Antibody variants against a four helix bundle protein

Target, a four helix bundle protein: MPAVRSYRDLKVWQHAMDLTVVVYELTRSFPRDEQYGLTSQVRRSVVSVAANIAEGYGRSTKPAYLNFLRIAQGSLKETETHLILASRLSNCDEAVVTELLSQTDERGRMLRGLIVSLEAHTSH

Starting antibody Fv, with heavy (HC) and light (LC) chains each numbered sequentially: VH: EVQLVQSGAEVKKPGSSVKVSCKASGGDGLSIPISWVRQAPGQGLEWMGVIYPLEDSTDYAQKFQGRVTITADESTSTAYMELSSLRSEDTAVYYCARQRYGDYSRNLYYWGQGTLVTVSS VL: NFMLTQPHSVSESPGKTVTISCTRSSGSFSGSHVQWYQQRPGSAPTTVIYRDSERPSGVPDRFSGSIDSSSNSASLTISGLKTEDEADYYCQSGSVLSPAWVFGGGTKLTVL

Structure prediction before any mutation:
């Protein structure tokens, strides 16, 4: 019998959750005066990556699913921007951000790969 | 209840390839990521790679990149691991293992019975 | 990339307590989940601890897990040792910076 499909079994979702945890850990060391600034902003954007993947997976149509995956891409780029800014403002170690950006690049490629695969469906 | 049943033991010559199957039954078999882990005689556990069937995507341990191919057939709920260019050091028990439904901790909760692959001349 | 280092063997008497360490070579366990597996001879591994300190159903509460951030190590503690606890024990963790499941080298527990 077919198994129940879950967004929790998606590679892109699991990796987005991993990224979220790392960003939360990194931002614990940010200056206190960023509590409602960069800390809040980057935490919100990174959480949205996984959240939008899950939301899209729950939709009944491929165009709706693709739309949320593209929103997740946007949230990932926003997260990258905040991390770069945090490094430029000396809120965190540049080497740590450089390595983390390598991971966000990899996550972006995974998400793009899924989108391309869904767009390439040959239903005609 | 999830069960993972693997193909039987194999004896291979150096330079050849082996393909081990892992059939999942029960639970959420069609959507479930499946990892492959090996254990050489008297040695520890070594992760080889994982397949994510919903995305048809794989990750491989760097040590096996280029020699291992993991595939899945959703219609039969079966994953496959193929290891090429076999050497005597590849003699091991090969396990398939998977996470529980929605478990992001990477806990390998369900394990197959293991498949002994012996590489000898 | 990182390694997980475990002692090769530990031994202790029935009824006593043993702790098996798992030290991470780089990066932090903080935010990473640590799993512990028990493997008896001839059998596949089984989970005794996941998510650092949680026990699957059926695992006795004398098995416990913890993280020590100051030494960058995880520990499996088995109290009230029984002869049936004699097995190999492996820690396992992962990293966002590496997509790999990383296993420790394993610890042979002997109950004398």

Nothing here is measured in a lab: every structure and every outcome is a computed prediction.

Step 1. HC p.Asp28Arg changes a residue with no steady target contact, and LC p.Gly31Asn changes one that grazes target Val21. Does this variant hold onto the target as well as before? Prediction: No, it holds on far less well. No reliable pose emerges, so contacts cannot show which mutation is responsible. The starting design remains the parent sequence, the best so far.

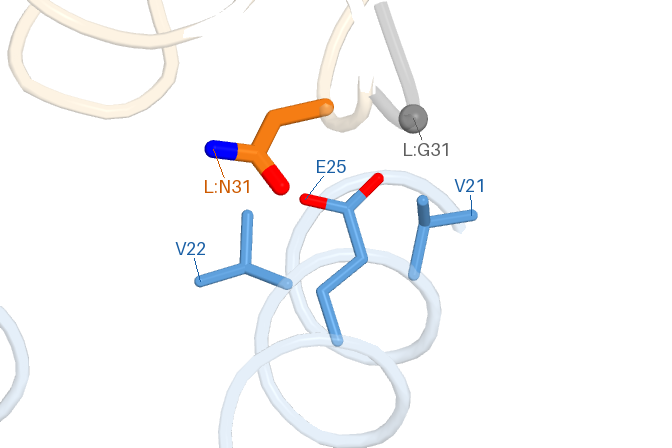
LC p.Gly31Asn laid onto the parent's pose near target Val21, Val22 and Glu25, with the old residue gray, the new one orange and the target's residues blue. Each close-up shows one of several predicted models, with close polar atoms joined by dashes; some don't hold up in repeat predictions, and the text doesn't count them.

Step 2. HC p.Pro33Glu replaces a proline resting against target Asp9. How does this affect recognition of the target? Prediction: Recognition suffers badly. The binder cannot be placed with confidence, plausibly because glutamate brings a negative charge up to an aspartate and lacks proline's rigid ring. The proline stays.

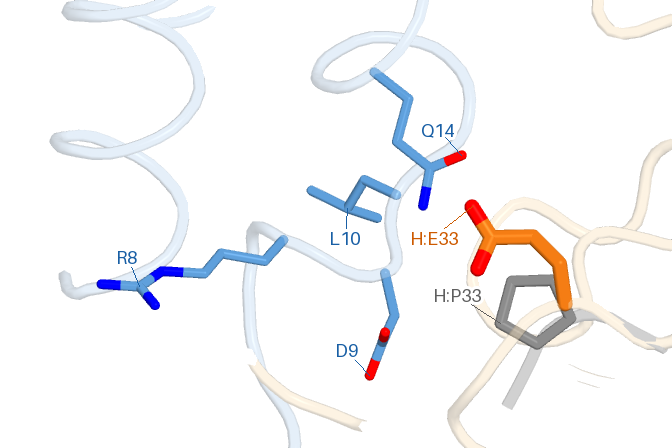
HC p.Pro33Glu laid onto the parent's pose, with target Arg8, Asp9, Leu10 and Gln14.

Step 3. HC p.Tyr101Lys and HC p.Asp103Tyr both alter CDR-H3, where Tyr101 lies against target Ser6 and Asp103 has no steady partner. Could they boost binding? Prediction: Yes, they likely do. HC Lys101 brushes target Val4 and Asp9, while HC Tyr103 makes no lasting contact. A more positive loop may suit target Asp9, though neither mutation can be credited alone. Both enter the parent sequence.

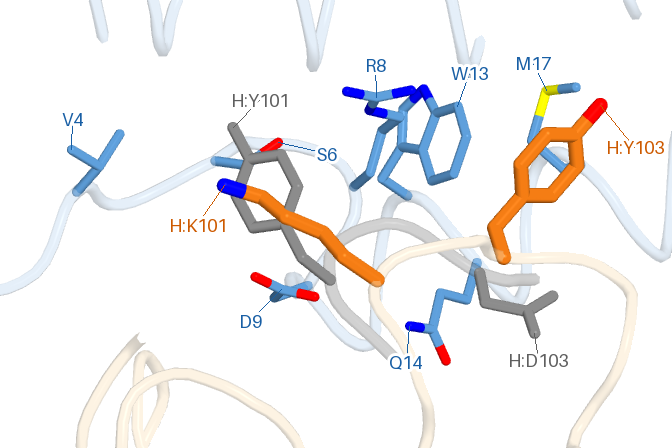
HC p.Tyr101Lys and p.Asp103Tyr, with target residues including Val4, Ser6, Asp9 and Trp13.

Step 4. HC p.Glu55Tyr replaces a glutamate that nestles against target Leu10 and Lys11 and hydrogen-bonds to the backbone of Lys11 and Val12. LC p.Leu97His replaces a leucine that touches target Val22 and forms a backbone hydrogen bond to Gln103. Does this variant bind better? Prediction: No, far worse. Its pose is uncertain. Losing the glutamate's hydrogen bonds or the leucine's nonpolar contact could be to blame, and both mutations are dropped.

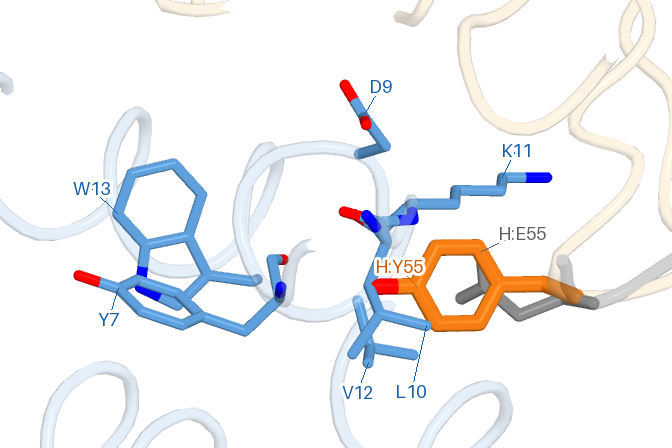
HC p.Glu55Tyr laid onto the parent's pose, with target residues including Leu10, Lys11 and Val12.

Step 5. HC p.Pro33Asn changes the proline beside target Asp9, and HC p.Glu55Met changes the glutamate bonded to the target backbone at Lys11 and Val12. Does the binder keep its hold? Prediction: No, its hold is much weaker. There is no dependable pose to inspect. Methionine cannot reproduce a carboxylate's hydrogen bonds, and asparagine may loosen CDR-H1, but their effects are not separated. Neither is kept.

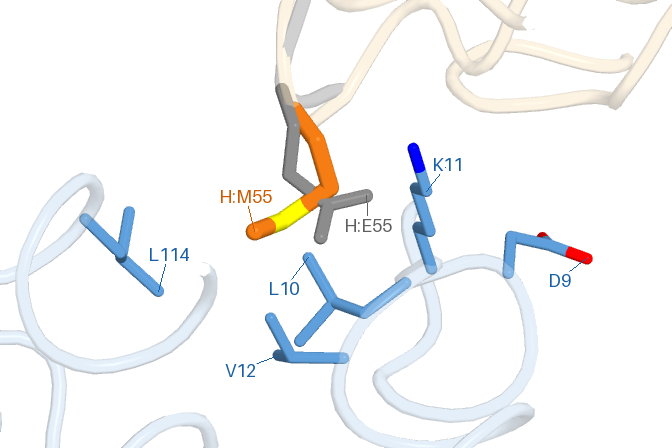
HC p.Glu55Met laid onto the parent's pose, with target Asp9, Leu10, Lys11 and Val12.

Step 6. HC p.Ser57Thr alters a serine hydrogen-bonded to target Lys11, and LC p.Leu97Ile alters the leucine next to target Val22 and Gln103. What happens to recognition? Prediction: It suffers severely. The variant finds no convincing placement. Both mutations add branching close to the backbone, which one or both sites may lack room for. The parent sequence stands.

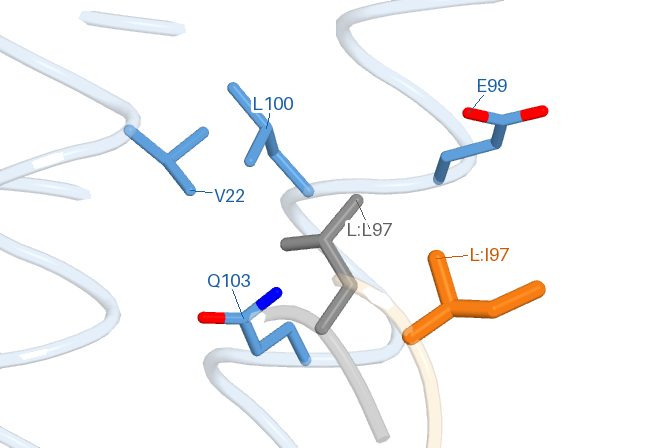
LC p.Leu97Ile, with target Val22, Glu99, Leu100 and Gln103.

Step 7. HC p.Tyr103Asp restores aspartate where the tyrosine has no steady contact, and LC p.Val96Ile enlarges a valine lying against target Asp18 and Val22. Could this strengthen binding? Prediction: No, binding likely stays level. HC Asp103 grazes target Asp9, while LC Ile96 keeps the valine's contacts and adds a backbone hydrogen bond to target Arg107. Both positions seem tolerant, unless opposing effects cancel. Neither mutation is carried forward.

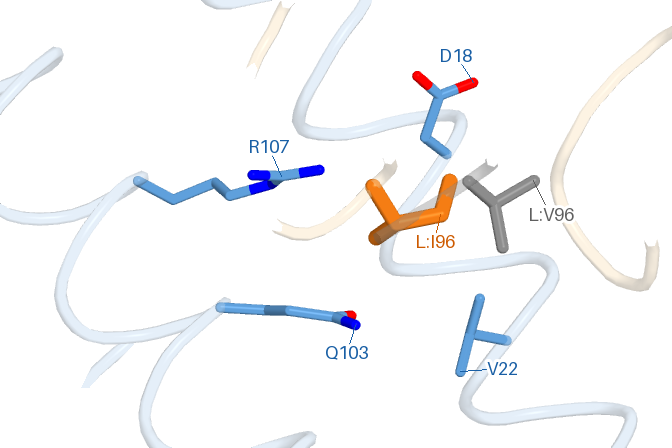
LC p.Val96Ile, with target Asp18, Val22, Gln103 and Arg107.

Step 8. HC p.Tyr104Leu removes a ring that leans on target Met17, and LC p.Ser98Thr changes a residue without a steady target partner. Is binding better? Prediction: No, worse. Neither new side chain makes a lasting contact. Leucine may be too short to reach the helix as tyrosine does, although the threonine could also contribute. Both are discarded.

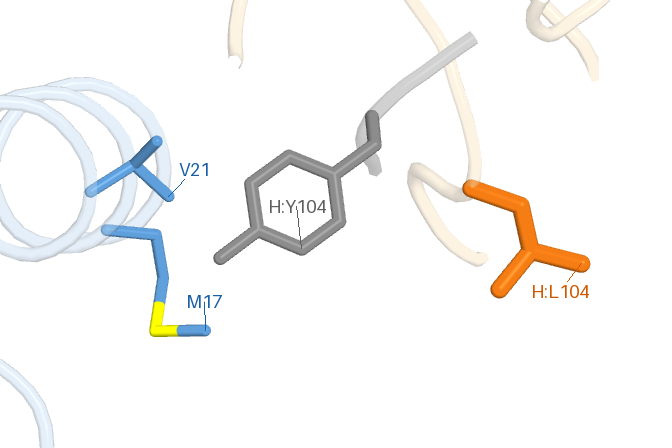
HC p.Tyr104Leu, with target Met17 and Val21.

Step 9. LC p.Gly94Tyr puts a large side chain in CDR-L3, where glycine has no steady target contact. Does the variant hold on as well as before? Prediction: Yes, and even better. The tyrosine only skims target His15 and Asp18, but other contacts shift. HC Arg106 gains a hydrogen bond to target Gln14, LC Pro99 meets target His15, and LC Leu97 trades target Val22 for Glu99. The ring may help indirectly, by settling nearby loops against the helices. It joins the parent sequence.

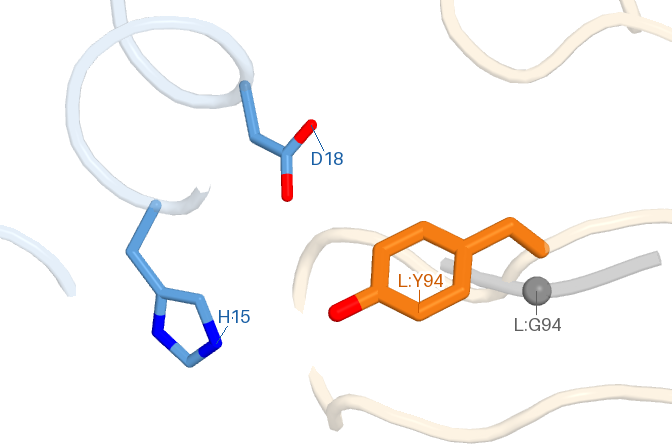
LC p.Gly94Tyr, with target His15 and Asp18.

Step 10. LC p.Gly31Glu adds a charge in CDR-L1, where glycine lightly touches target Val21. How does recognition respond? Prediction: It suffers greatly. The binder takes a different pose, with LC Glu31 against target Leu10 and its backbone hydrogen-bonded to that of target Lys11. Repulsion from target Glu25 may disfavor the original arrangement. The mutation is dropped.

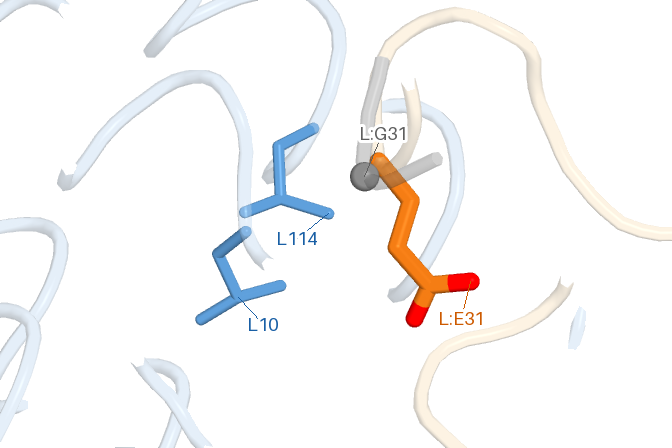
LC p.Gly31Glu with target Leu10 and Leu114, the parent laid onto the variant's pose.

Step 11. HC p.Asn107Val changes a CDR-H3 residue with no lasting target contact, and LC p.Gly31Thr replaces the glycine near target Val21. Could the pair boost binding? Prediction: Yes, it likely does. HC Val107 still has no steady partner, while LC Thr31 fits against target Val21 and Glu25. HC Tyr104 and LC Tyr94 also gain hydrogen bonds to target Asp18. A compact, neutral threonine may fit here better than asparagine or glutamate, but the valine could help by shaping its loop. Both enter the parent sequence.

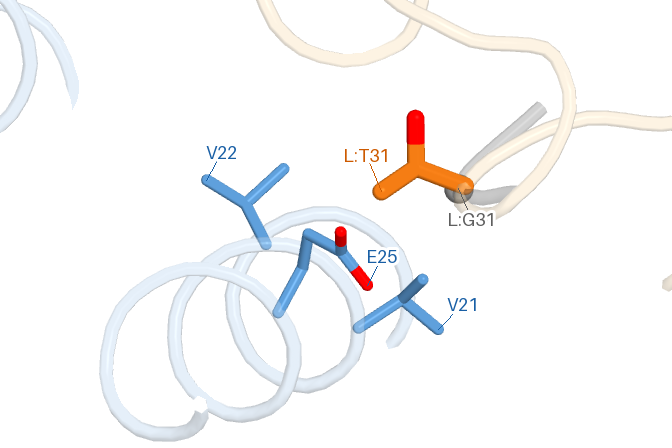
LC p.Gly31Thr, with target Val21, Val22 and Glu25.

Step 12. HC p.Leu54Glu replaces a CDR-H2 leucine tucked against target Arg5, Asp9 and Leu10. Does it bind better? Prediction: No, far worse. The pose changes, and the glutamate finds no steady partner. Lost nonpolar packing and repulsion from target Asp9 are likely reasons. The leucine stays.

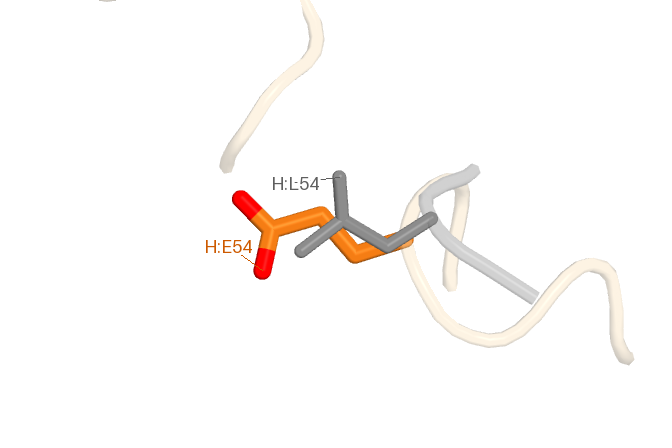
HC p.Leu54Glu, the parent laid onto the variant's pose.

Step 13. HC p.Pro33Ala changes the proline on target Asp9, and HC p.Tyr52His changes a tyrosine lying against target Lys11. Is the target still held as firmly? Prediction: No, far less firmly. No trustworthy pose results. Both replacements are smaller, so either may leave a gap against the target. Neither is retained.

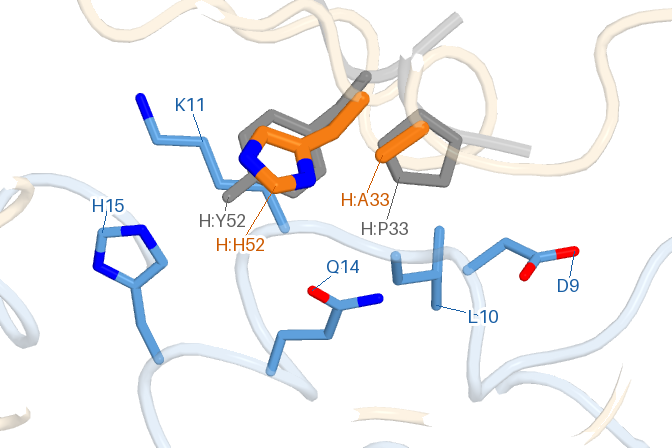
HC p.Pro33Ala and p.Tyr52His laid onto the parent's pose, with target Asp9, Leu10, Lys11, Gln14 and His15.

Step 14. LC p.Pro99Arg replaces the proline that rests on target His15. What is the effect on recognition? Prediction: It looks essentially the same. The arginine keeps that contact and forms a salt bridge with target Glu106, but sits near the positive target Arg107. LC Tyr94 also loses its hydrogen bond to target Asp18, so gains and costs may cancel. The parent sequence is unchanged.

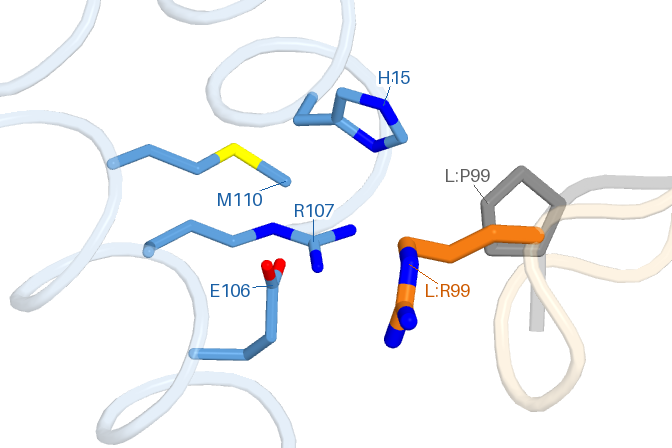
LC p.Pro99Arg, with target His15, Glu106, Arg107 and Met110.

Step 15. HC p.Ser31Lys replaces a CDR-H1 serine that just reaches target Val4 and Asp9. Could it tighten binding? Prediction: No, it likely reduces binding sharply. Without a reliable pose, contacts do not explain why. Lysine may be too bulky here, despite the nearby negative charge. The serine stays.

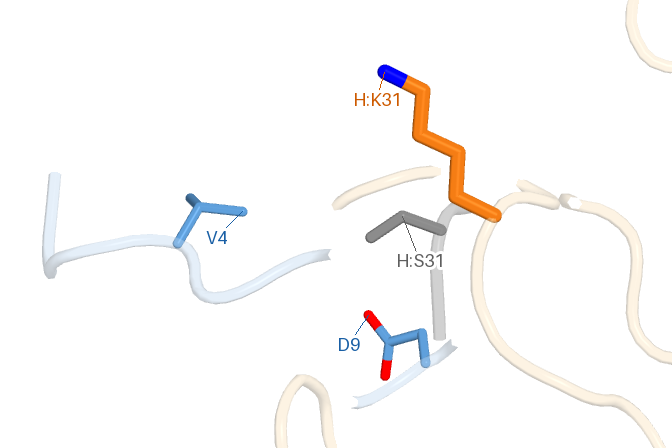
HC p.Ser31Lys, with target Val4 and Asp9.

The best design overall is the variant from step 11, carrying HC p.Tyr101Lys, p.Asp103Tyr and p.Asn107Val with LC p.Gly31Thr and p.Gly94Tyr. It is predicted to bind far better than the start, with moderate confidence in the modelled interface.

Its sequence: VH: EVQLVQSGAEVKKPGSSVKVSCKASGGDGLSIPISWVRQAPGQGLEWMGVIYPLEDSTDYAQKFQGRVTITADESTSTAYMELSSLRSEDTAVYYCARQRKGYYSRVLYYWGQGTLVTVSS VL: NFMLTQPHSVSESPGKTVTISCTRSSGSFSTSHVQWYQQRPGSAPTTVIYRDSERPSGVPDRFSGSIDSSSNSASLTISGLKTEDEADYYCQSYSVLSPAWVFGGGTKLTVL

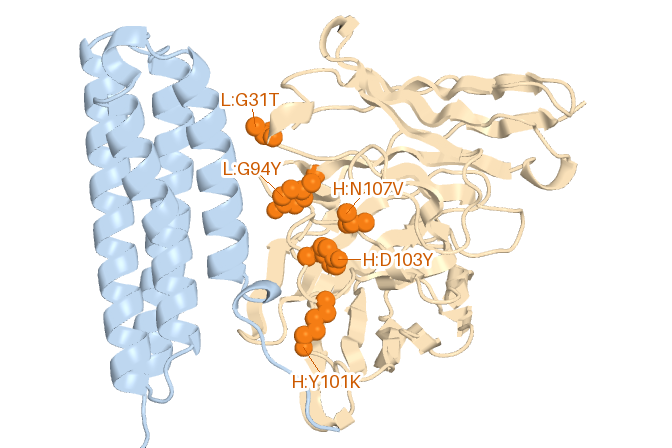
The whole final complex, with the target pale blue, the binder pale orange and side chains that differ from the start as orange spheres.

What does this target want from a binder? Along target Arg5 to Val12, the predictions favor a close heavy-chain fit: rigid HC Pro33, nonpolar HC Leu54, and the carboxylate of HC Glu55 reaching the target backbone. Target Lys11 is met by the ring of HC Tyr52, the hydroxyl of HC Ser57 and the negative charge of HC Asp59. Of these binder positions, only Pro33 and Leu54 are tested alone.

Along the helix from target Trp13 to Glu25, the predictions favor tyrosines at HC 104 and LC 94, which join the positive HC Arg106 around target Asp18. Small polar LC Ser30 and Thr31 suit target Glu25, while aliphatic LC Val96 and Leu97 cover target Val22.

They disfavor glutamate at HC 33, HC 54 or LC 31, each close to an acidic target residue, and lysine at HC 31. Opposite charges alone are no guarantee of better predicted binding, since a side chain must also fit among its neighbors.